User: The target is the ribonuclease VapC from unclassified Lentisphaerota.

Target sequence: MGHVRPERTPGNTTRMMMLDTNFLIAVEQPGSDADLRLRSWLDDDRRIGVCSIVWTEYLCGPLSPVKISAADAMIRWKEPFVVSDAAIAARLFNASGRHRGTLTDCMIAAVAIRCSATLATLNVDDFRAFTAHGLKLA

Starting antibody Fv: VH: EVQLVESGGGLVQPGGSLRLSCAASGFHIEYHVFNWVRQAPGKGLEWVSYIINFIDYIYYADSVKGRFTISRDNAKNSLYLQMNSLRAEDTAVYYCARREKITNYSAVFAHWGQGTLVTVSS VL: DIQLTQSPSSLSASVGDRVTITCQASQDIDYDLNWYQQKPGKAPKLLIYDADYLHTGVPSRFSGSGSGTDFTFTISSLQPEDIATYYCQQEYSPRSWTFGGGTKVEIK

Co-folded model of the target and the binder:
Amino acid sequence: MGHVRPERTPGNTTRMMMLDTNFLIAVEQPGSDADLRLRSWLDDDRRIGVCSIVWTEYLCGPLSPVKISAADAMIRWKEPFVVSDAAIAARLFNASGRHRGTLTDCMIAAVAIRCSATLATLNVDDFRAFTAHGLKLA
Amino acid sequence: EVQLVESGGGLVQPGGSLRLSCAASGFHIEYHVFNWVRQAPGKGLEWVSYIINFIDYIYYADSVKGRFTISRDNAKNSLYLQMNSLRAEDTAVYYCARREKITNYSAVFAHWGQGTLVTVSS
Amino acid sequence: DIQLTQSPSSLSASVGDRVTITCQASQDIDYDLNWYQQKPGKAPKLLIYDADYLHTGVPSRFSGSGSGTDFTFTISSLQPEDIATYYCQQEYSPRSWTFGGGTKVEIK
């Protein structure tokens, strides 16, 4: 039985655009603000990715296998949520008032902070407080 | 099971036009990312264009911008490369290739067609 | 745009020889470098991805190494069927793929 080598992680993610779930859904609408912004980032040779939390939320939607495969092919980078992200996410949650239902956003922000990536979201106000903790917003 | 077949190559005069086809089988083109890559006789590989079919994002090499256009027909499961204002330096074998995700961070062009020859000559 | 410089442009070696080809990127491309083999009249075939991972079905005599700007492709024991041109190719840029100039390998 052979071993599968661990996949190689990116060494420099500072130019990565990480998409929030609502943004990823919105790019599917031709001509939307999200679509036009994504195209400008691709023109600027930016990496496009999601964290595993966002990918999970996307897959939970009522999607056809066609749409899942197409989105998967477009999004080259999928960044896992790891143990070191838990400390960052908890800090964000505690610092922002421990509001019920915000933990997922804290986890998404934590991955973006670890990667020094820029988060793209339609709900900028939900994430604005995290910029004091190192989050970059598009 | 995955196959790509290019066609439509031939002899054309400078300034002329030609349309290449890339017919896919074993998968649906609308789910995937493709390159067109060309190779002049006795020369190396040169990428021509890149398409993300999901959002119809297309990027062209500077050498072909404004002269080449990608389109697709999902019903025929085919991509097309419309080549206008052809020049002698466009003479090449043209390949289409599909990107395959291999890891969470990496994708490769592992599926290529056999190529179709375009000759631009007086 | 990212430039890839391969060396040498051609080489001749005997069956059983160790062959080494280099590829230098104009900027740090992490591990995002692939190697292709192209035999005359055929489409390119992927051999190595992410600098040093063998693609499925590729013989173990082929290997890659390196990161950043300097990459090496090695055939540990050249075989007659390895007559081909070898290309490095970068995937660091999400909008374009560039190839090295190629290295023609011949048997002497």
């Amino acid at each position: 039985m052979g071993h599968v080598r661990p996949e190689r992680t990116p060494g420099n993610t500072t130019r990565m655009m990480m998409l929030d779930t609502n943004f990823l859904i919105a790019v599917e609408q031709p001509g939307s603000d999200a679509d036009l912004r994504l195209r400008s980032w691709l023109d600027d040779d930016r990496r496009i990715g999601v964290c595993s939390i966002v990918w999970t939320e996307y897959l939970c939607g009522p999607l056809s296998p066609v749409k899942i495969s197409a989105a998967d092919a477009m999004i080259r980078w999928k960044e896992p949520f790891v143990v070191s992200d838990a400390a960052i996410a908890a800090r964000l949650f505690n610092a922002s008032g421990r509001h019920r239902g915000t933990l997922t956003d804290c986890m998404i922000a934590a991955v973006a902070i670890r990667c020094s990536a820029t988060l793209a979201t339609l709900n900028v106000d939900d994430f604005r407080a995290f910029t004091a903790h190192g989050l970059k917003l598009a | 099971e995955v196959q790509l077949v290019e066609s439509g190559g031939g002899l054309v005069q400078p300034g002329g036009s030609l349309r290449l086809s890339c017919a896919a089988s074993g998968f649906h083109i609308e789910y995937h990312v493709f390159n067109w890559v060309r190779q002049a006789p006795g020369k190396g590989l040169e990428w021509v264009s890149y398409i993300i079919n999901f959002i119809d994002y297309i990027y062209y090499a500077d050498s072909v911008k404004g002269r080449f256009t990608i389109s697709r027909d999902n019903a025929k499961n085919s991509l097309y490369l419309q080549m206008n204002s052809l020049r002698a330096e466009d003479t090449a074998v043209y390949y289409c290739a599909r990107r395959e995700k291999i890891t969470n961070y990496s994708a490769v062009f592992a599926h290529w067609g056999q190529g179709t020859l375009v000759t631009v000559s007086s | 745009d990212i430039q890839l410089t391969q060396s040498p442009s051609s080489l001749s070696a005997s069956v059983g020889d160790r062959v080494t080809i280099t590829c230098q990127a104009s900027q740090d491309i992490d591990y995002d470098l692939n190697w292709y083999q192209q035999k005359p009249g055929k489409a390119p075939k992927l051999l190595i991805y992410d600098a040093d991972y063998l693609h499925t079905g590729v013989p173990s005599r082929f290997s890659g190494s390196g990161s950043g700007t300097d990459f090496t492709f090695t055939i540990s024991s050249l075989q007659p069927e390895d007559i081909a041109t070898y290309y490095c190719q970068q995937e660091y840029s999400p909008r374009s793929w560039t190839f090295g100039g190629g290295t023609k390998v011949e048997i002497k």

Every structure and effect on binding discussed here is predicted, not measured.

With each chain numbered sequentially, what happens with heavy-chain p.His32Val and p.Asn104Gln plus light-chain p.Tyr31Gln?

Advisor: This variant ranks about the same as the start, which is kept. Heavy-chain Asn104 hydrogen-bonds to target Glu7 and Lys78, whereas the longer glutamine retains only a bond to the Lys78 backbone. Heavy-chain position 32 still grazes target Ala73, and light-chain Gln31 rests against target Arg8 as the tyrosine does.

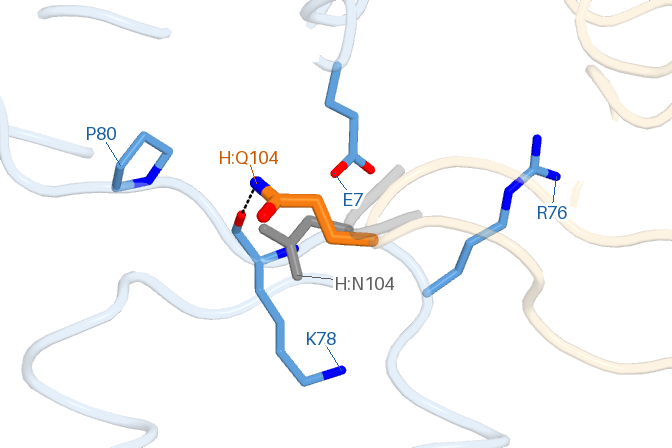
Heavy-chain p.Asn104Gln, with the old side chain gray, the new one orange, and target residues including Glu7 and Lys78 blue. Here and below, any dashes link polar atoms that lie close in one sampled model; some don't hold up in repeat predictions, and the text doesn't count them.

User: What about heavy-chain p.Phe54Val, p.Tyr57Leu and p.Asn104Tyr?

Advisor: Together they rank far worse. Heavy-chain Phe54 lies against target Glu28, Ala70 and Met74, but the smaller valine reaches only Ala70. Heavy-chain Tyr57 leans on target Arg39 and Leu42 and hydrogen-bonds to Asp43; leucine skims the former pair and loses the bonds. Heavy-chain Tyr104 stays in contact with target Glu7 and Lys78. The losses in CDR-H2 are a plausible cause, though no edit is isolated.

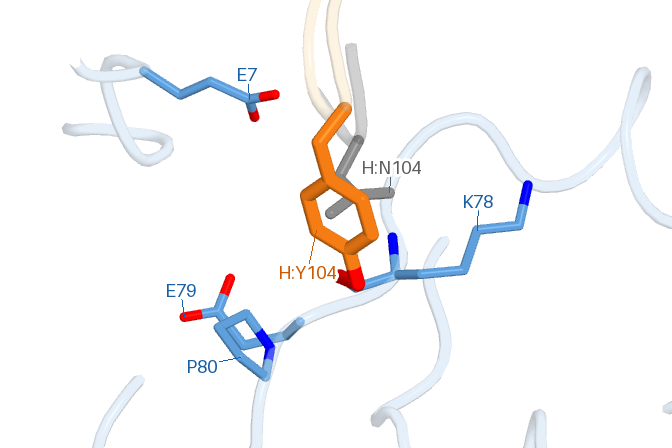
Heavy-chain p.Asn104Tyr beside target Glu7, Lys78, Glu79 and Pro80.

User: And heavy-chain p.Phe54Trp alone?

Advisor: It comes out about level in the prediction. The larger ring keeps target Ala70 and exchanges Glu28 and Met74 for Lys67. Extra bulk seems to shift the contact without improving it, so phenylalanine stays.

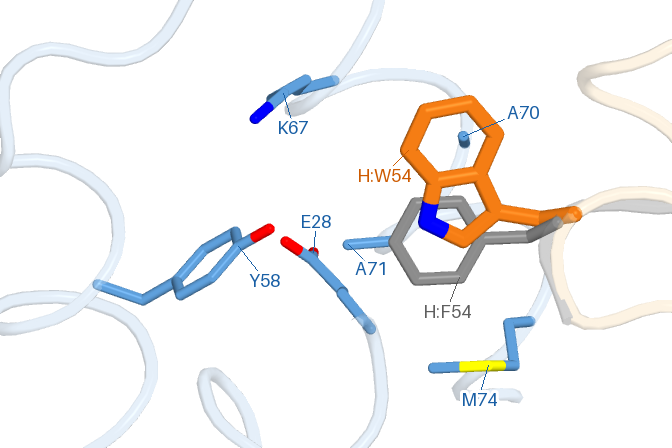
Heavy-chain p.Phe54Trp among target Glu28, Lys67, Ala70 and Met74.

User: How do light-chain p.Asp30Glu, p.Tyr53Val and p.Tyr92Thr fare?

Advisor: They are expected to make little difference. Light-chain Glu30 preserves the hydrogen bond to the target's Gly11 backbone, and light-chain Thr92 hydrogen-bonds to target Arg47 where tyrosine lies against it. Light-chain Val53 gives up the ring's contacts with target Arg5, Pro6 and Arg8, merely brushing Arg5. Gains and losses may offset each other, and none of these edits is kept.

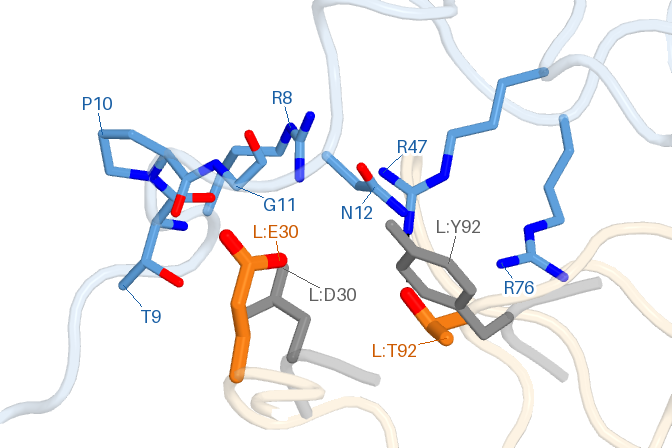
Light-chain p.Asp30Glu and p.Tyr92Thr near target Gly11 and Arg47.

User: What if heavy-chain p.Phe54Val comes with light-chain p.Tyr53Glu and p.Trp97Gln?

Advisor: The ranking hardly moves, so the start remains the best design so far. Heavy-chain Val54 again reaches only target Ala70. Light-chain Glu53 finds no lasting partner, although its charge might seem to suit target Arg5 and Arg8, and light-chain position 97 has none before or after. Since valine is tolerated here, it probably does not explain the earlier large drop by itself.

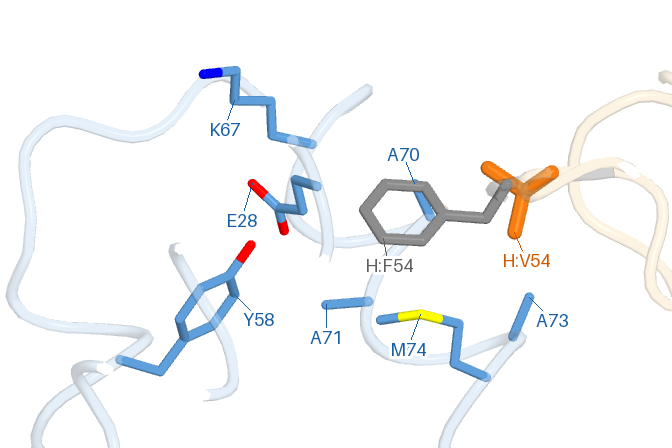
Heavy-chain p.Phe54Val with target Glu28, Ala70 and Met74.

User: What does heavy-chain p.Arg99Lys do?

Advisor: It is expected to hurt, so arginine stays. Lysine keeps the positive charge but loses arginine's hydrogen bond to the backbone of target Ala73. Further along CDR-H3, heavy-chain Thr103 and Asn104 lose contacts with target Glu7, while light-chain Asp50 gains a salt bridge to target Arg5. Arginine's broader guanidinium group may help position the loop.

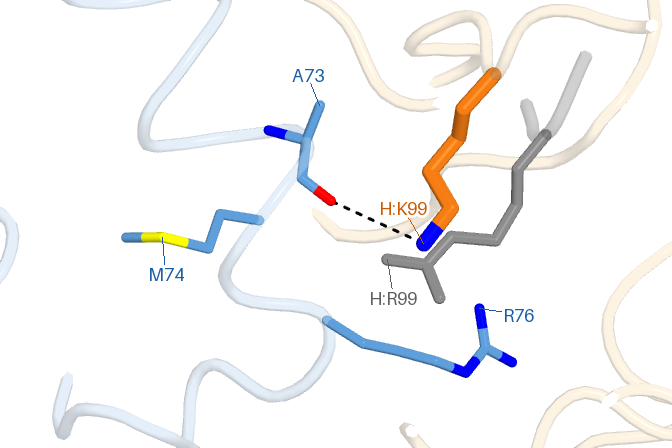
Heavy-chain p.Arg99Lys near target Ala73, Met74 and Arg76.

User: How about heavy-chain p.His32Tyr, p.Val33Ile and p.Ile58Lys?

Advisor: This variant ranks roughly even with the start and is not adopted. Heavy-chain His32 and Val33 only graze target Ala73. After the edits, position 32 loses that touch, position 33 skims target Ala73 and Met74, and position 58 still makes no consistent contact. These side chains appear marginal to the interface.

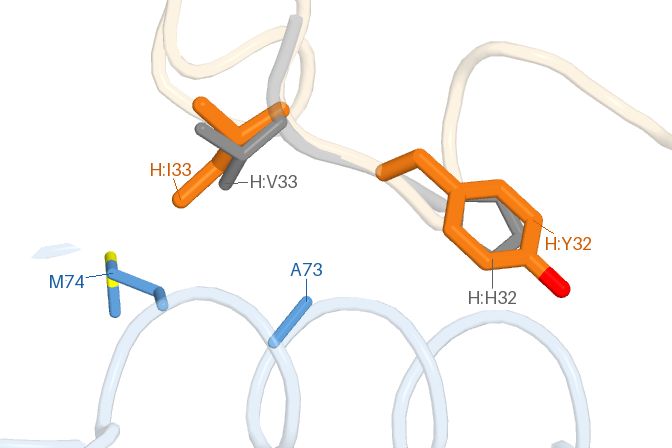
Heavy-chain p.Val33Ile and p.His32Tyr beside target Ala73 and Met74.

User: What is predicted for heavy-chain p.Ser106Trp?

Advisor: It is expected neither to help nor to hurt. Serine scarcely reaches target Arg76, while tryptophan presses against Pro10 and Arg76 and hydrogen-bonds to the Arg8 backbone. However, heavy-chain Asn104 loses contacts with target Glu7, and heavy-chain Tyr105 loses its bond to target Glu79. The big ring may gain its contacts at its neighbours' expense, and serine stays.

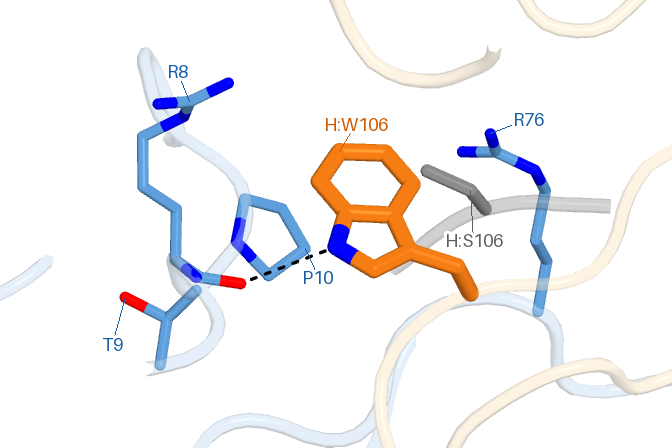
Heavy-chain p.Ser106Trp with target Arg8, Thr9, Pro10 and Arg76.

User: And heavy-chain p.Phe54Tyr, p.Tyr57Asp and p.Tyr105Ile together?

Advisor: They come out far behind. The antibody cannot be placed reliably on the target, so the new contacts are unknown. In the start, heavy-chain Tyr105 nestles among target Glu7 to Pro10, Trp77 and Glu79, and hydrogen-bonds to Glu79. Isoleucine lacks its ring and hydroxyl, and heavy-chain Asp57 could bring negative charge close to target Asp43. Either might matter, but the effects cannot be separated.

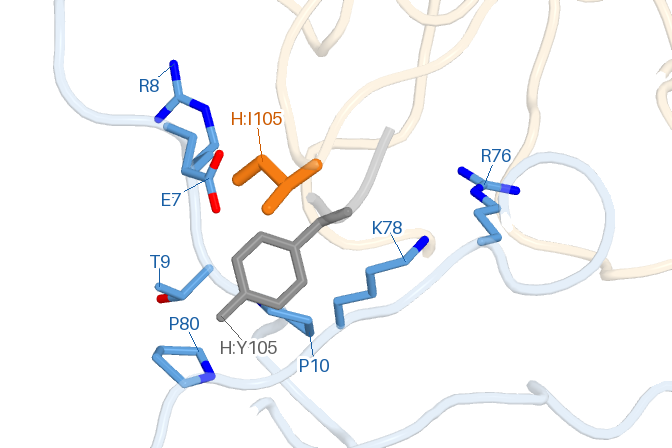
Heavy-chain p.Tyr105Ile laid onto the earlier design's pose, near target Glu7 to Pro10, Arg76 and Lys78.

User: What about heavy-chain p.Tyr57Leu with light-chain p.Tyr53Asn and p.Glu91Asp?

Advisor: That combination ranks far worse. Heavy-chain Leu57 sits against target Arg39 and Leu42 but makes no hydrogen bond to Asp43, and the backbone of heavy-chain Asp56 lets go of target Arg39. Light-chain Asn53 only brushes target Arg5 and Arg8, while light-chain Asp91 preserves the salt bridge to target Arg76. Other replacements of light-chain Tyr53 are tolerated, which points toward heavy-chain position 57 without proving it responsible.

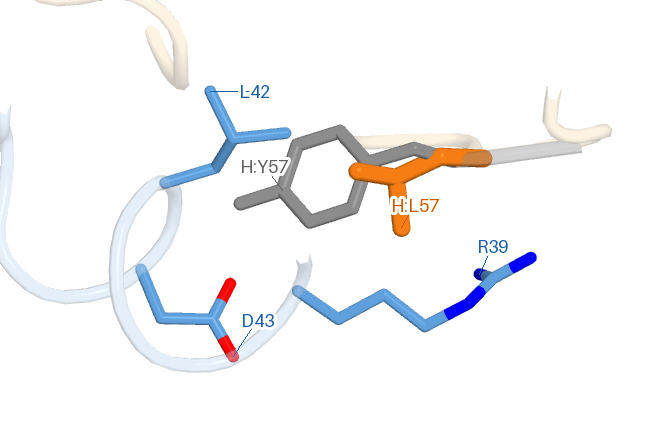
Heavy-chain p.Tyr57Leu beside target Arg39, Leu42 and Asp43.

User: How does heavy-chain p.Tyr57Arg do by itself?

Advisor: It is expected to hurt badly, leaving the start as the best design so far. Arginine forms a salt bridge with target Asp35, but lies against the similarly charged Arg39 and abandons Leu42 and Asp43. The backbones of heavy-chain Ile55 and Asp56 also lose their bonds to target Arg39. This edit isolates position 57, where tyrosine probably works by combining a flat, uncharged ring with a hydroxyl that reaches target Asp43. Leucine, aspartate and arginine all lack that combination.

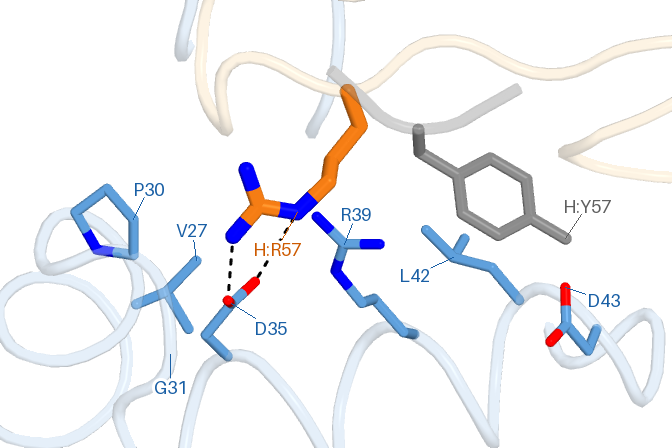
Heavy-chain p.Tyr57Arg among target Asp35, Arg39, Leu42 and Asp43.

User: What happens with heavy-chain p.Phe54Leu, p.Lys101Arg and p.Ala107Ile?

Advisor: This variant ranks better and becomes the best design so far, carrying all three edits forward. Heavy-chain Leu54 keeps phenylalanine's contacts with target Glu28, Ala70 and Met74. Where heavy-chain Lys101 simply rests against target Asp72, arginine forms a salt bridge with it and hydrogen-bonds to the backbones of Asp72, Ile75 and Arg76, though it remains near the target's positive Lys78. Guanidinium suits such a site because it donates hydrogen bonds in several directions.

Heavy-chain Ile107 settles against target Arg76, which alanine hardly reaches. No edit can take sole credit. Heavy-chain Arg99 also loses its bond to target Ala73, so that bond alone seems dispensable.

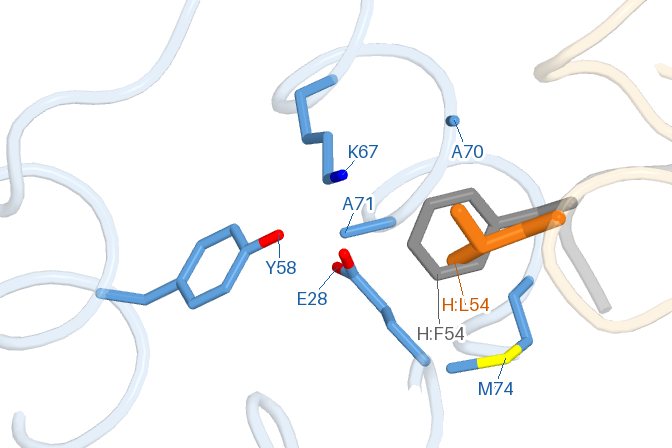
Heavy-chain p.Phe54Leu among target Glu28, Ala70, Ala71 and Met74.

User: On that design, what does light-chain p.Asp30Gln do?

Advisor: It ranks about the same and is not kept. Glutamine hydrogen-bonds to the backbone of target Gly11, as aspartate and glutamate do, suggesting that this contact needs no negative charge.

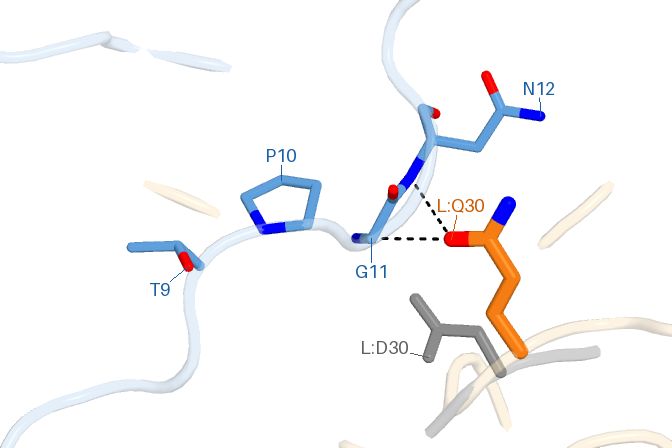
Light-chain p.Asp30Gln near target Pro10, Gly11 and Asn12.

User: And heavy-chain p.Tyr59Phe?

Advisor: The prediction is essentially a tie, so tyrosine stays. Neither ring holds a lasting contact with the target, which may be why removing the hydroxyl matters little. Light-chain Arg95 loses its salt bridge to target Asp45 without an evident penalty.

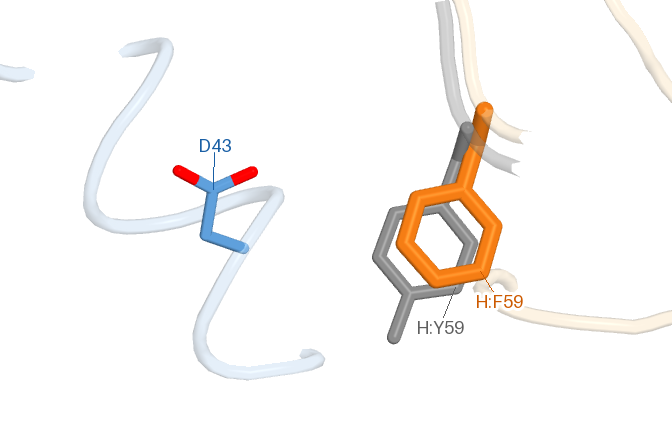
Heavy-chain p.Tyr59Phe with target Asp43.

User: What about heavy-chain p.His28Asn?

Advisor: Little change is expected, and histidine is retained. Asparagine gives up histidine's contact with target Val66, while light-chain Arg95 gains one with target Asp43. The histidine's contact seems to contribute little.

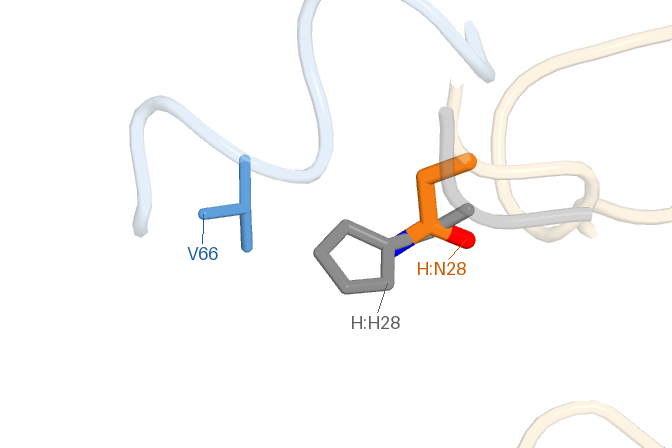
Heavy-chain p.His28Asn near target Val66.

User: How does heavy-chain p.Tyr31Glu fare?

Advisor: It comes out ahead of the best design so far and is kept. Tyrosine lies against target Val66 and Ala70; glutamate lies against Val66 and Ser69, and neighbouring heavy-chain Glu30 now meets target Val66 too. Glutamate gains no salt bridge, and light-chain Arg95 loses its bridge to target Asp45, so the contacts do not clearly explain the improvement.

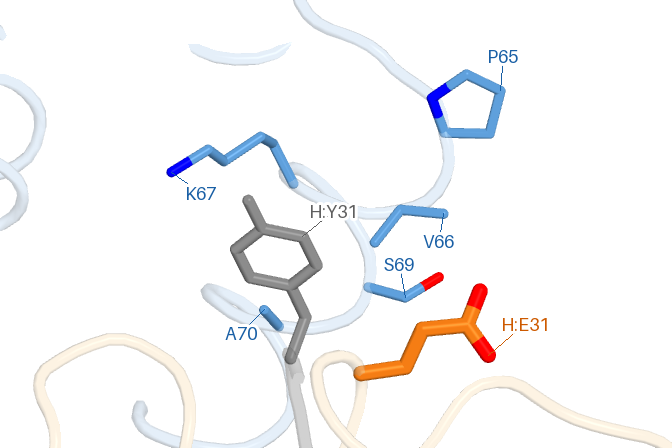
Heavy-chain p.Tyr31Glu beside target Val66, Ser69 and Ala70.

User: Which design is best overall?

Advisor: It is the one carrying heavy-chain p.Tyr31Glu, p.Phe54Leu, p.Lys101Arg and p.Ala107Ile, with the light chain unchanged. It ranks better than the start, and its interface is predicted with confidence.

Its sequence is: VH: EVQLVESGGGLVQPGGSLRLSCAASGFHIEEHVFNWVRQAPGKGLEWVSYIINLIDYIYYADSVKGRFTISRDNAKNSLYLQMNSLRAEDTAVYYCARRERITNYSIVFAHWGQGTLVTVSS VL: DIQLTQSPSSLSASVGDRVTITCQASQDIDYDLNWYQQKPGKAPKLLIYDADYLHTGVPSRFSGSGSGTDFTFTISSLQPEDIATYYCQQEYSPRSWTFGGGTKVEIK

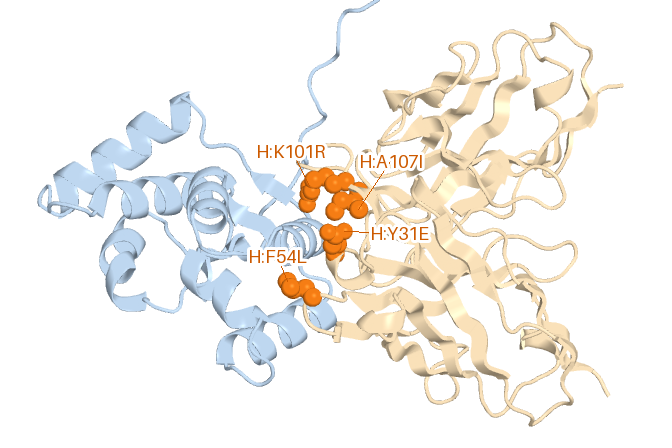
The whole final complex, with the target pale blue, the binder pale orange and side chains that differ from the start as orange spheres.

User: What does this target want from a binder?

Advisor: The predictions most clearly favor tyrosine at heavy-chain position 57, lying against target Arg39 and Leu42 and hydrogen-bonding to Asp43. Single edits also favor heavy-chain Arg99 over lysine and Glu31 over tyrosine, for less certain reasons. As a group, they favor heavy-chain Leu54 for the hydrophobic surface at target Ala70 and Met74, heavy-chain Arg101 for target Asp72 and the nearby backbone, and heavy-chain Ile107 against target Arg76.

The modelled interface also rests on heavy-chain Asn104, a polar partner for target Glu7 and Lys78, and the broad ring of heavy-chain Tyr105, although neither is tested alone. Acidic light-chain Asp52, never edited, pairs with target Arg5 and Arg8.

Light-chain positions 30 and 53 and heavy-chain positions 28, 32 and 59 appear more forgiving. The predictions argue against replacing heavy-chain Tyr57, even for a new salt bridge, against assuming that lysine can stand in for arginine, and against expecting bulk alone to help at heavy-chain positions 54 or 106.